Mutating a nanobody against the Vibrio YagK/YfjJ domain-containing protein

Target, the YagK/YfjJ domain-containing protein from Vibrio (possibly one domain of it): MDSKLTLHPTHRGVAYLEYKGEQQPVFYYPEGLYVDNLNTCYEQIDCMFSHHRKVTVVLIQFHQRRYSTSNQMLSRAINRLISALKKHYNTKRIGYFWAREEGVSEAPHYHIAIFLDGSICQSTYHVLQHARNIWSALQAGNNVWQPKRNLYLLNRGDSDRSKLRAARMRISYAAKKTTKETISSRTRKFGSSRLKVN

Starting nanobody, numbered sequentially along the chain: QVQLVESGGGLVQAGGSLRLSCAASGYTSDIFNEGWYRQAPGKERELVAGIQLFIDITYYADSVKGRFTISRDNAKNTVYLQMNSLKPEDTAVYYCAALTFGPPFTMYWGQGTQVTVSS

The two are predicted to dock like this:
């Protein structure tokens, strides 16, 4: 693993991830984080910035009613959501990252980050509206949850980079290893868009 | 810049209670983690309790679990440490700390408040 995660023994709850020459704060967990998958997620945000001065990050959660070892339902939901949002915003480029979790519940839930052109999207409203319609239609009892601090309006021109640090840290919560230990070895824990830099 | 001011320390008998306060002022909008640390004479500063502001997670040193409670009043930008069932080994200078996303990414400290627990 080429990424470095620096633990601060007296600063519980926070660690530092070195990402492309930057010290990025992330959540601290004794069991660690999936750093490679976080790097992939952060690279998709960077890719969005290669095409757009402004990037909007929206965080949502898909809660699945029934247990399954497969991510097939999530994959169908993501494909439909991205298509619906592309049509709604009349855009060809939307990025995403998702992470599967199996907490104390038998059924999985998914943390999802959506990356949109910030000049055309500045709220969570339409993302949530489409996500709820799509996810609930796939299985009765499926729910979409809106986590706290789930909207980030980022600008490539911001010199202080504090909003980008905040968004990246918020996303790191989804990469904690402890919530993924019961996931079958044949089941993917993460997925992302594969956008190319401009 | 962030300034942190602690209050509420003092002398208390074992088994007693104290409530520490830490008021934050200045550029506080980028604070994402706050906590209480303590340092007894001849020992290193150690984490006592912390609160993560994104998802309202609290965490505690094992030596204080069940006795100490961290909480926050967002309107006042003030974090509290309620210390119950105090023991002589809780005697220390207690420091408030805050971490921000702003440049630089850094940790701000208060000046500390003395807590002395007599037997």
């Amino acid at each position: 693993m080429d990424s470095k995660l620096t633990l601060h023994p007296t600063h519980r709850g926070v660690a530092y991830l070195e990402y492309k020459g930057e010290q990025q704060p992330v959540f601290y967990y004794p069991e660690g984080l999936y750093v490679d998958n976080l790097n992939t997620c952060y690279e998709q945000i960077d890719c969005m910035f290669s095409h757009h001065r402004k990037v909007t990050v929206v965080l949502i959660q898909f809660h699945q009613r029934r247990y399954s070892t497969s991510n097939q339902m999530l994959s169908r939901a993501i494909n439909r959501l991205i298509s619906a949002l592309k049509k709604h915003y009349n855009t060809k480029r939307i990025g995403y990252f998702w992470a599967r979790e199996e907490g104390v519940s038998e059924a999985p839930h998914y943390h999802i980050a959506i990356f949109l052109d910030g000049s055309i999207c500045q709220s969570t409203y339409h993302v949530l509206q489409h996500a709820r319609n799509i996810w609930s239609a796939l299985q009765a009892g499926n729910n979409v949850w809106q986590p706290k601090r789930n909207l980030y309006l980022l600008n490539r021109g911001d010199s202080d980079r504090s909003k980008l640090r905040a968004a990246r840290m918020r996303i790191s919560y989804a990469a904690k290893k402890t919530t993924k230990e019961t996931i079958s070895s044949r089941t993917r824990k993460f997925g992302s868009s594969r956008l190319k830099v401009n | 810049q962030v300034q942190l001011v602690e209050s509420g320390g003092g002398l208390v008998q074992a088994g007693g209670s104290l409530r520490l306060s830490c008021a934050a002022s200045g550029y506080t909008s980028d604070i994402f983690n706050e906590g209480w640390y303590r340092q007894a004479p001849g020992k290193e500063r150690e984490l006592v309790a912390g609160i993560q502001l994104f998802i309202d997670i609290t965490y505690y040193a094992d030596s204080v679990k069940g006795r100490f409670t961290i909480s926050r009043d967002n309107a006042k930008n003030t974090v509290y440490l309620q210390m119950n069932s105090l023991k002589p080994e809780d005697t220390a200078v207690y420091y408030c700390a805050a971490l921000t996303f702003g440049p630089p990414f850094t940790m701000y400290w208060g000046q500390g408040t003395q807590v002395t627990v007599s037997s």

Every structure and every effect on binding described here comes from a computer prediction, and none has been measured.

1. What happens when the nanobody takes Q52L in CDR2 and F105P in CDR3? Predicted binding is weaker, so the starting design remains the baseline. There, Q52 rests against target F27, and F105 against target Y16 and P25. The variant cannot be placed reliably, leaving its new contacts unknown. Proline removes a large hydrophobic side chain and constrains the backbone, which may unsettle CDR3, but this step does not separate the two mutations.

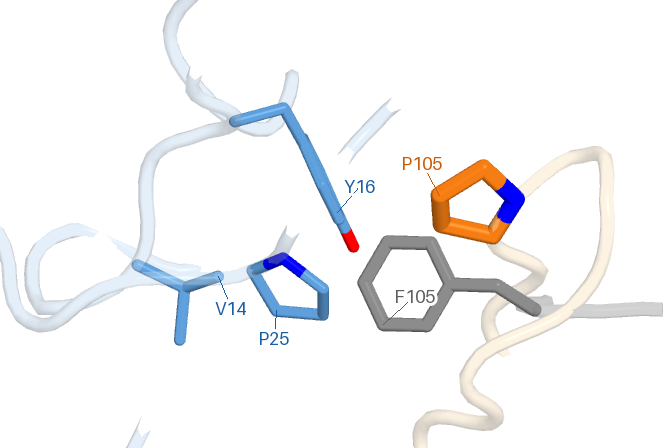
F105P is shown near target V14, Y16 and P25, with the old side chain gray, the new one orange and target residues blue. Only one of the repeated predictions is pictured each time, with dashes for its possible hydrogen bonds; the description keeps to bonds found in a majority of the models.

2. How does N33G in CDR1 fare together with F105K? The pair is computed to be unfavorable and is dropped. In the baseline, N33 touches target H11, but the variant has no dependable bound structure to compare. Glycine offers that histidine no side chain, and a charged lysine is plausibly a poor substitute for phenylalanine beside the rings of target Y16 and P25.

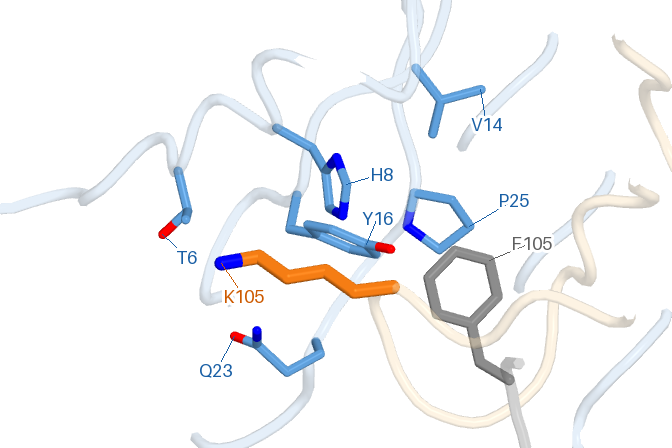
F105K, with the variant laid onto the earlier design's pose, is shown near target H8, Y16, Q23 and P25.

3. What about adding hydroxyl groups through F32Y in CDR1 and F101Y in CDR3? This variant is predicted to bind far worse, and the baseline stands. Both phenylalanines lie against target P25 and M169, with F32 also reaching target V14 and F101 lining the target helix at S162, R165 and A166. The variant's placement is uncertain. A likely explanation is that this shared hydrophobic patch lacks room or hydrogen-bond partners for one or both hydroxyls.

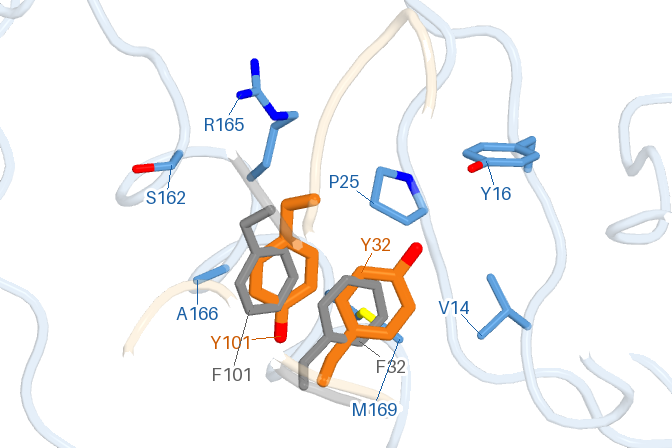
F101Y and F32Y are shown with target V14, P25, R165, A166 and M169.

4. What does Q52L do when paired with P103K in CDR3? Predicted binding is stronger, and both mutations enter the baseline. L52 keeps the contact with target F27, offering a nonpolar side chain to the aromatic ring. K103 gives up proline's contact with target D160 and finds no lasting partner, but its neighbors do: the G102 backbone hydrogen-bonds to target S162 and R165, and P104 meets that arginine. Meanwhile, L47 leaves target R12 and F105 leaves target P25. Removing a proline may let the loop settle differently. The result also casts suspicion on F105P in step 1.

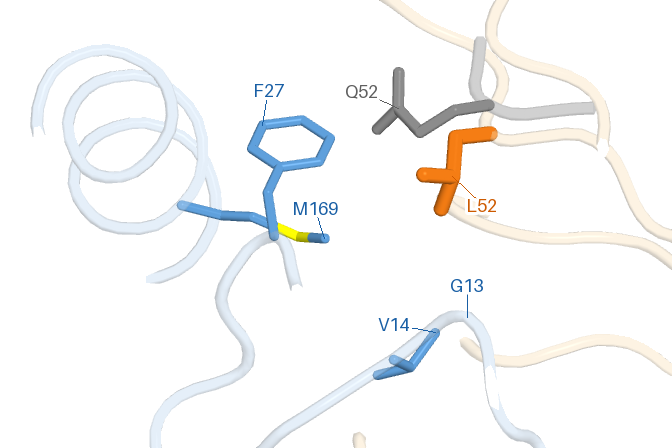
Q52L is shown with target G13, V14, F27 and M169.

5. How do F54L in CDR2 and M107P in CDR3 affect the design? It is predicted to bind better, so both are carried forward. L54 touches the same target residues as phenylalanine, namely F27, R149, M169 and R170, suggesting that this pocket needs no aromatic ring. Position 107 trades target H8 for H11. The framework also engages more, with Y37 against target H11, L47 against target R12, and Y59 hydrogen-bonded to that arginine's backbone. Either mutation could be responsible.

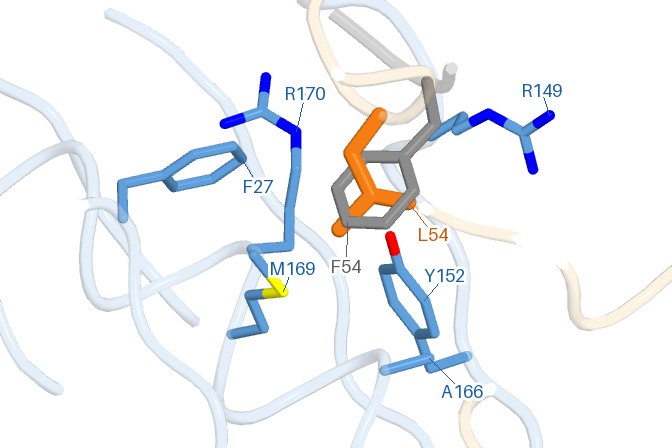
F54L is shown among target F27, R149, M169 and R170.

6. What follows from changing two CDR3 phenylalanines with F101I and F105T? Predicted binding is much weaker, and neither mutation stays. In the baseline, F101 lies along the target helix, while F105 now touches target H8, P9 and Y16. No trustworthy complex emerges for the variant. Both replacements are smaller and branch next to the backbone, so they may cover these surfaces poorly.

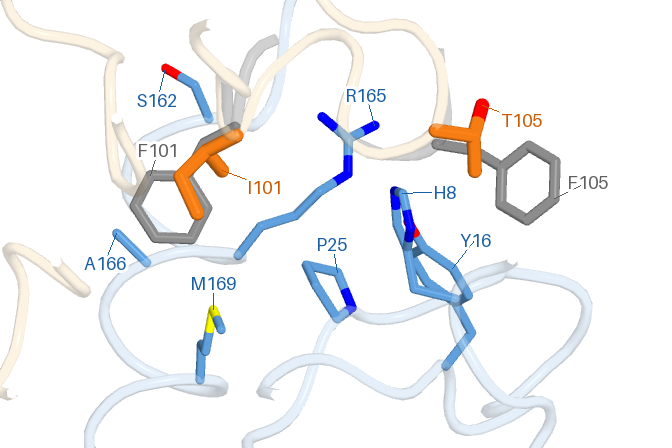
F101I and F105T are shown with target H8, Y16, P25, R165 and M169.

7. What is the effect of N33E with the CDR3 mutation L99S? The combination is computed to be unfavorable and is set aside. Previously, N33 touches target V14, and L99 spans target H8, H11 and V14. Both replacements instead hydrogen-bond to target H11, while Y37 stops resting on that histidine and Y59 loses its bond to target R12. The new polar contacts apparently fail to make up for the lost packing.

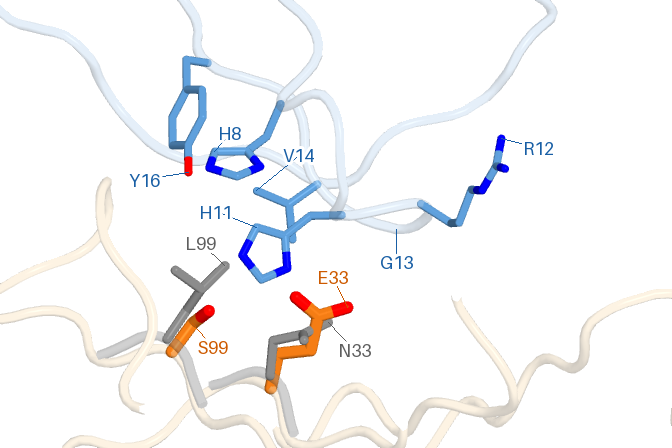
N33E and L99S are shown near target H8, H11, R12 and V14.

8. How does the design respond to G102R and F105L in CDR3? It is predicted to bind better and becomes the baseline. R102 exchanges glycine's backbone bond to target S162 for a salt bridge with target D160. L105 leaves target H8 and P9 to sit against Y16 and Q23, its backbone bonding to the tyrosine. Charge pairing and a suitable hydrophobic side chain may together outweigh the costs: K103 approaches the similarly charged target R165, P104 loses its contacts with target Y16 and R165, and Y59 loses its bond to target R12.

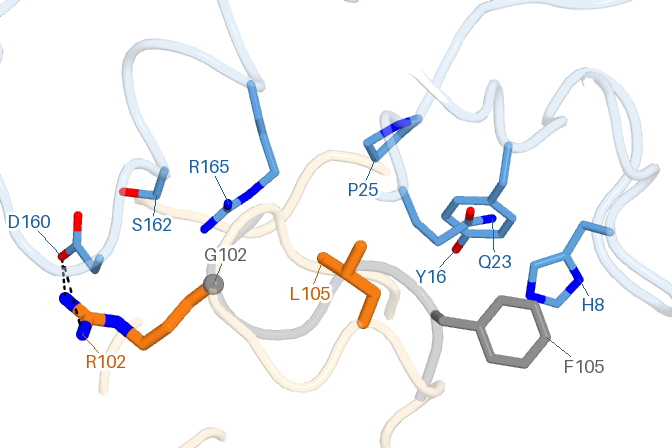
F105L and G102R are shown with target Y16, Q23, D160 and S162.

9. What comes of F32W together with I55L in CDR2? Predicted binding is weaker, so the baseline is retained. W32 keeps phenylalanine's partners and adds a hydrogen bond to target Y16. L55 stays on target F27 but moves from Y173 toward A166, M169 and R170. The whole nanobody shifts, breaking hydrogen bonds from Y37 to target T10 and H11 and from D30 to target S162. The bulkier tryptophan may force this movement, gaining local contacts at the expense of others.

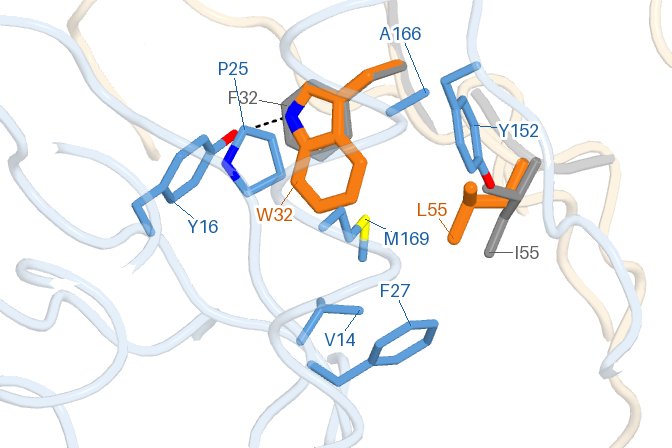
I55L and F32W, with the old binder laid onto the new pose, are shown near target Y16, P25, F27 and M169.

10. What if the charges change through N33R and K103E? Predicted binding is about the same, and neither is adopted. R33 replaces asparagine's hydrogen bond to target H11 with one to the target R12 backbone, while still touching the histidine. E103 turns a like-charge encounter with target R165 into a salt bridge. Losses elsewhere may offset this, since L99 leaves target H8 and L105 loses its backbone bond to target Y16.

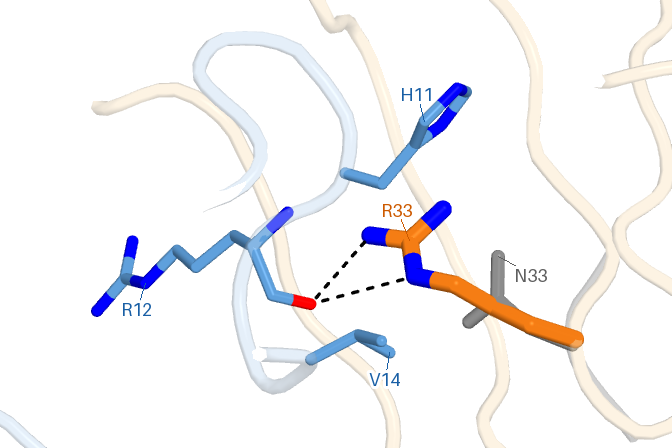
N33R is shown beside target H11, R12 and V14.

11. How does K103E fare alongside D30S in CDR1? The pair is computed to be roughly neutral, leaving the baseline in place. E103 again forms a salt bridge with target R165, and Y59 regains its bond to target R12. However, S30 only grazes target S162, to which D30 hydrogen-bonds. These effects may cancel, or each may matter little.

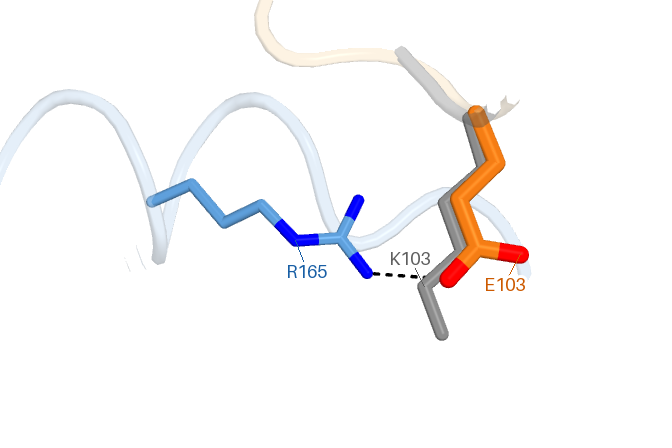
K103E is shown with target R165.

12. What does D30S do in combination with I57R in CDR2? Predicted binding hardly changes, and the baseline stays. I57 only brushes target Y29 and Y173, whereas the longer arginine hydrogen-bonds to the latter. Against that gain, position 30 again loses its bond to target S162, and L52 moves off target G13.

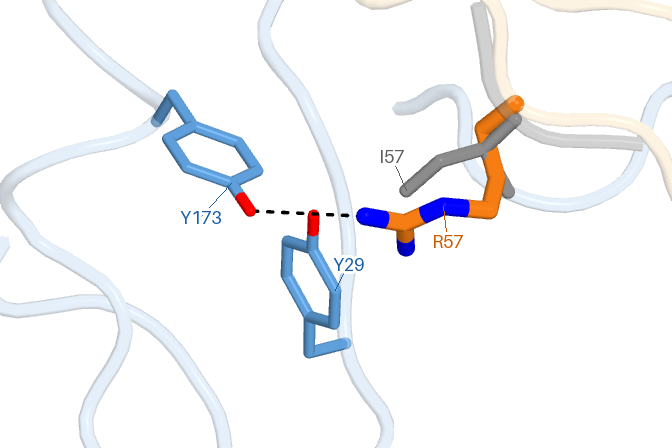
I57R is shown with target Y29 and Y173.

13. What results from L54V with F101Q? The variant is predicted to bind far worse and is discarded. V54 holds on to target R149 and R170 but loses F27 and M169. Q101 remains along the target helix but loses target P25 and M169. Both keep their backbone hydrogen bonds, suggesting that the missing hydrophobic contacts matter, although D30 and L105 also lose hydrogen bonds.

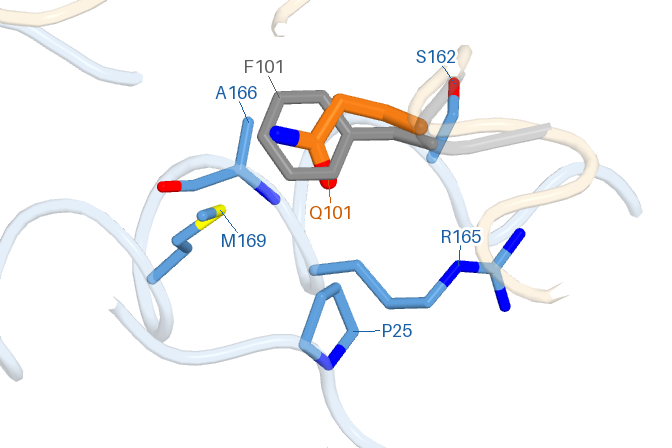
F101Q is shown with target P25, S162, R165, A166 and M169.

14. How do L54S and the CDR3 mutation A97L turn out? They are computed to be strongly unfavorable and are not kept. Small, polar S54 merely skims the pocket that leucine fills and loses the backbone bond to target R149. A97 scarcely reaches target H11, L97 finds no consistent partner, and P107 loses contact with that histidine. The vacated pocket is the likelier cause, though L97 may contribute.

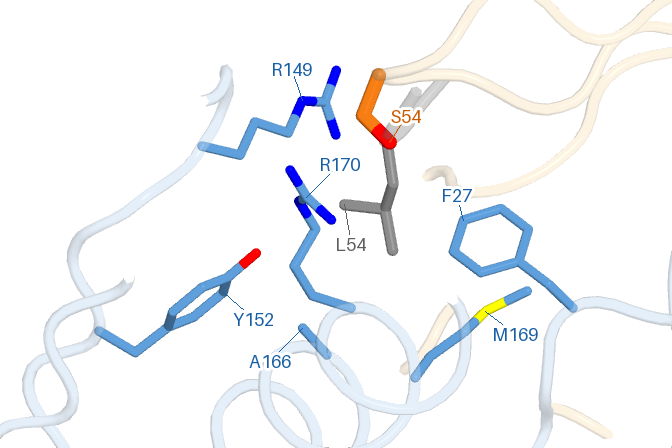
L54S is shown among target F27, R149, M169 and R170.

15. What happens with I57K and F101I? Predicted binding is far weaker, so the baseline is unchanged. K57 makes no stable contact at a position that was already marginal. I101 retains all of phenylalanine's partners, while D30 loses its bond to target S162 and L54 its bond to target R149. The contacts do not readily explain so large a drop. Perhaps isoleucine touches the same residues without matching the fit of a flat ring.

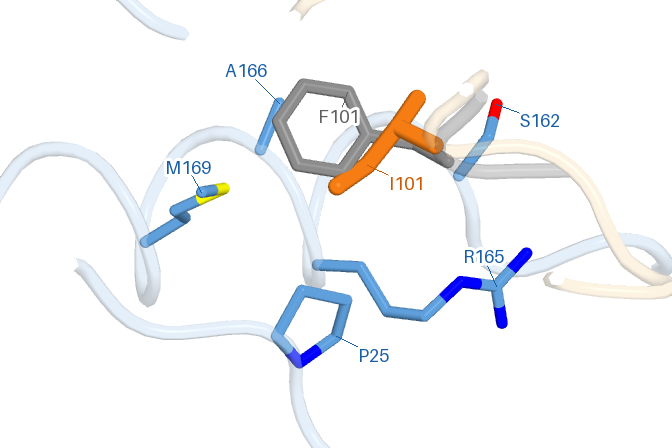
F101I is shown with target P25, S162, R165, A166 and M169.

16. What is the effect of L54I and F101W? This design is predicted to bind much worse, and both mutations are dropped. I54 keeps leucine's other partners but loses target M169. W101, despite its size, loses target P25 and M169, and the Y60 backbone loses its bond to target R12. Both replacements are hydrophobic, so shape appears to matter at one or both sites.

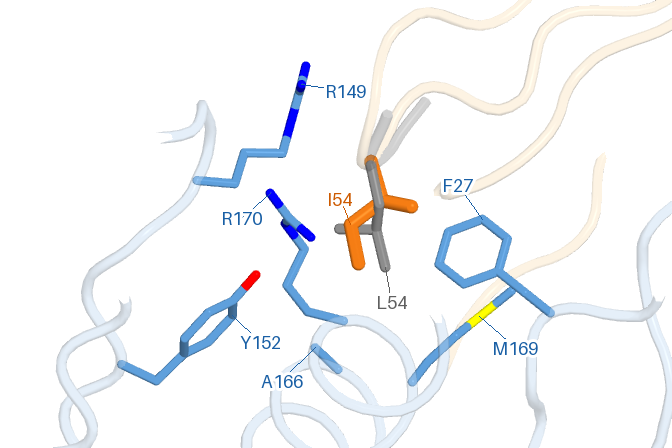
L54I is shown among target F27, R149, M169 and R170.

The best design overall is the baseline from step 8, carrying Q52L, F54L, G102R, P103K, F105L and M107P. It is predicted to bind far better than the start, and its interface is modelled with confidence.

Final nanobody: QVQLVESGGGLVQAGGSLRLSCAASGYTSDIFNEGWYRQAPGKERELVAGILLLIDITYYADSVKGRFTISRDNAKNTVYLQMNSLKPEDTAVYYCAALTFRKPLTPYWGQGTQVTVSS

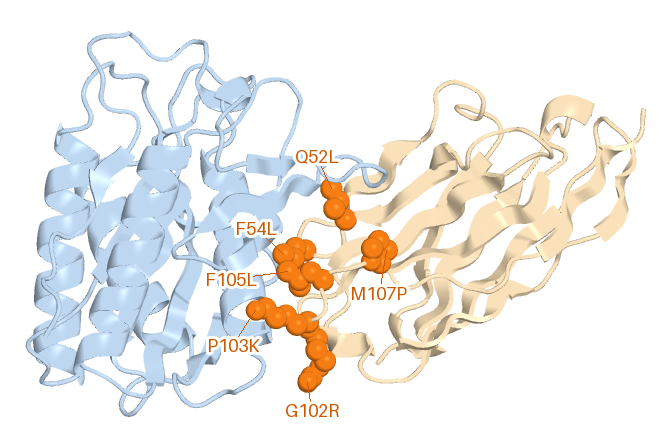
The whole final complex is shown with the target pale blue, the binder pale orange and side chains that differ from the start as orange spheres.

What does this target want from a binder? The predictions favor a closely fitted hydrophobic center, with binder F32, L54 and F101 gathered around target M169, and L52 and I55 against target F27. Nearby, they favor L99 on target H8, H11 and V14, and leucine at 105 beside target Y16. Framework Y37, L47 and Y59 hold the target loop from T10 to R12. Complementary charges complete the modelled interface, pairing binder D56 with target K148 and R149, and binder R102 with target D160.

Because the mutations come in pairs, individual preferences remain inferences. The clearest warning is against replacing F101, since every variant that does so is predicted to bind far worse. The predictions also disfavor designs with valine, isoleucine or serine at 54, larger rings at 32, serine at 99, or proline, lysine or threonine at 105. Extra polar contacts from binder positions 33, 57 and 103 bring no net predicted gain in the combinations tried, so preserving the hydrophobic fit comes first.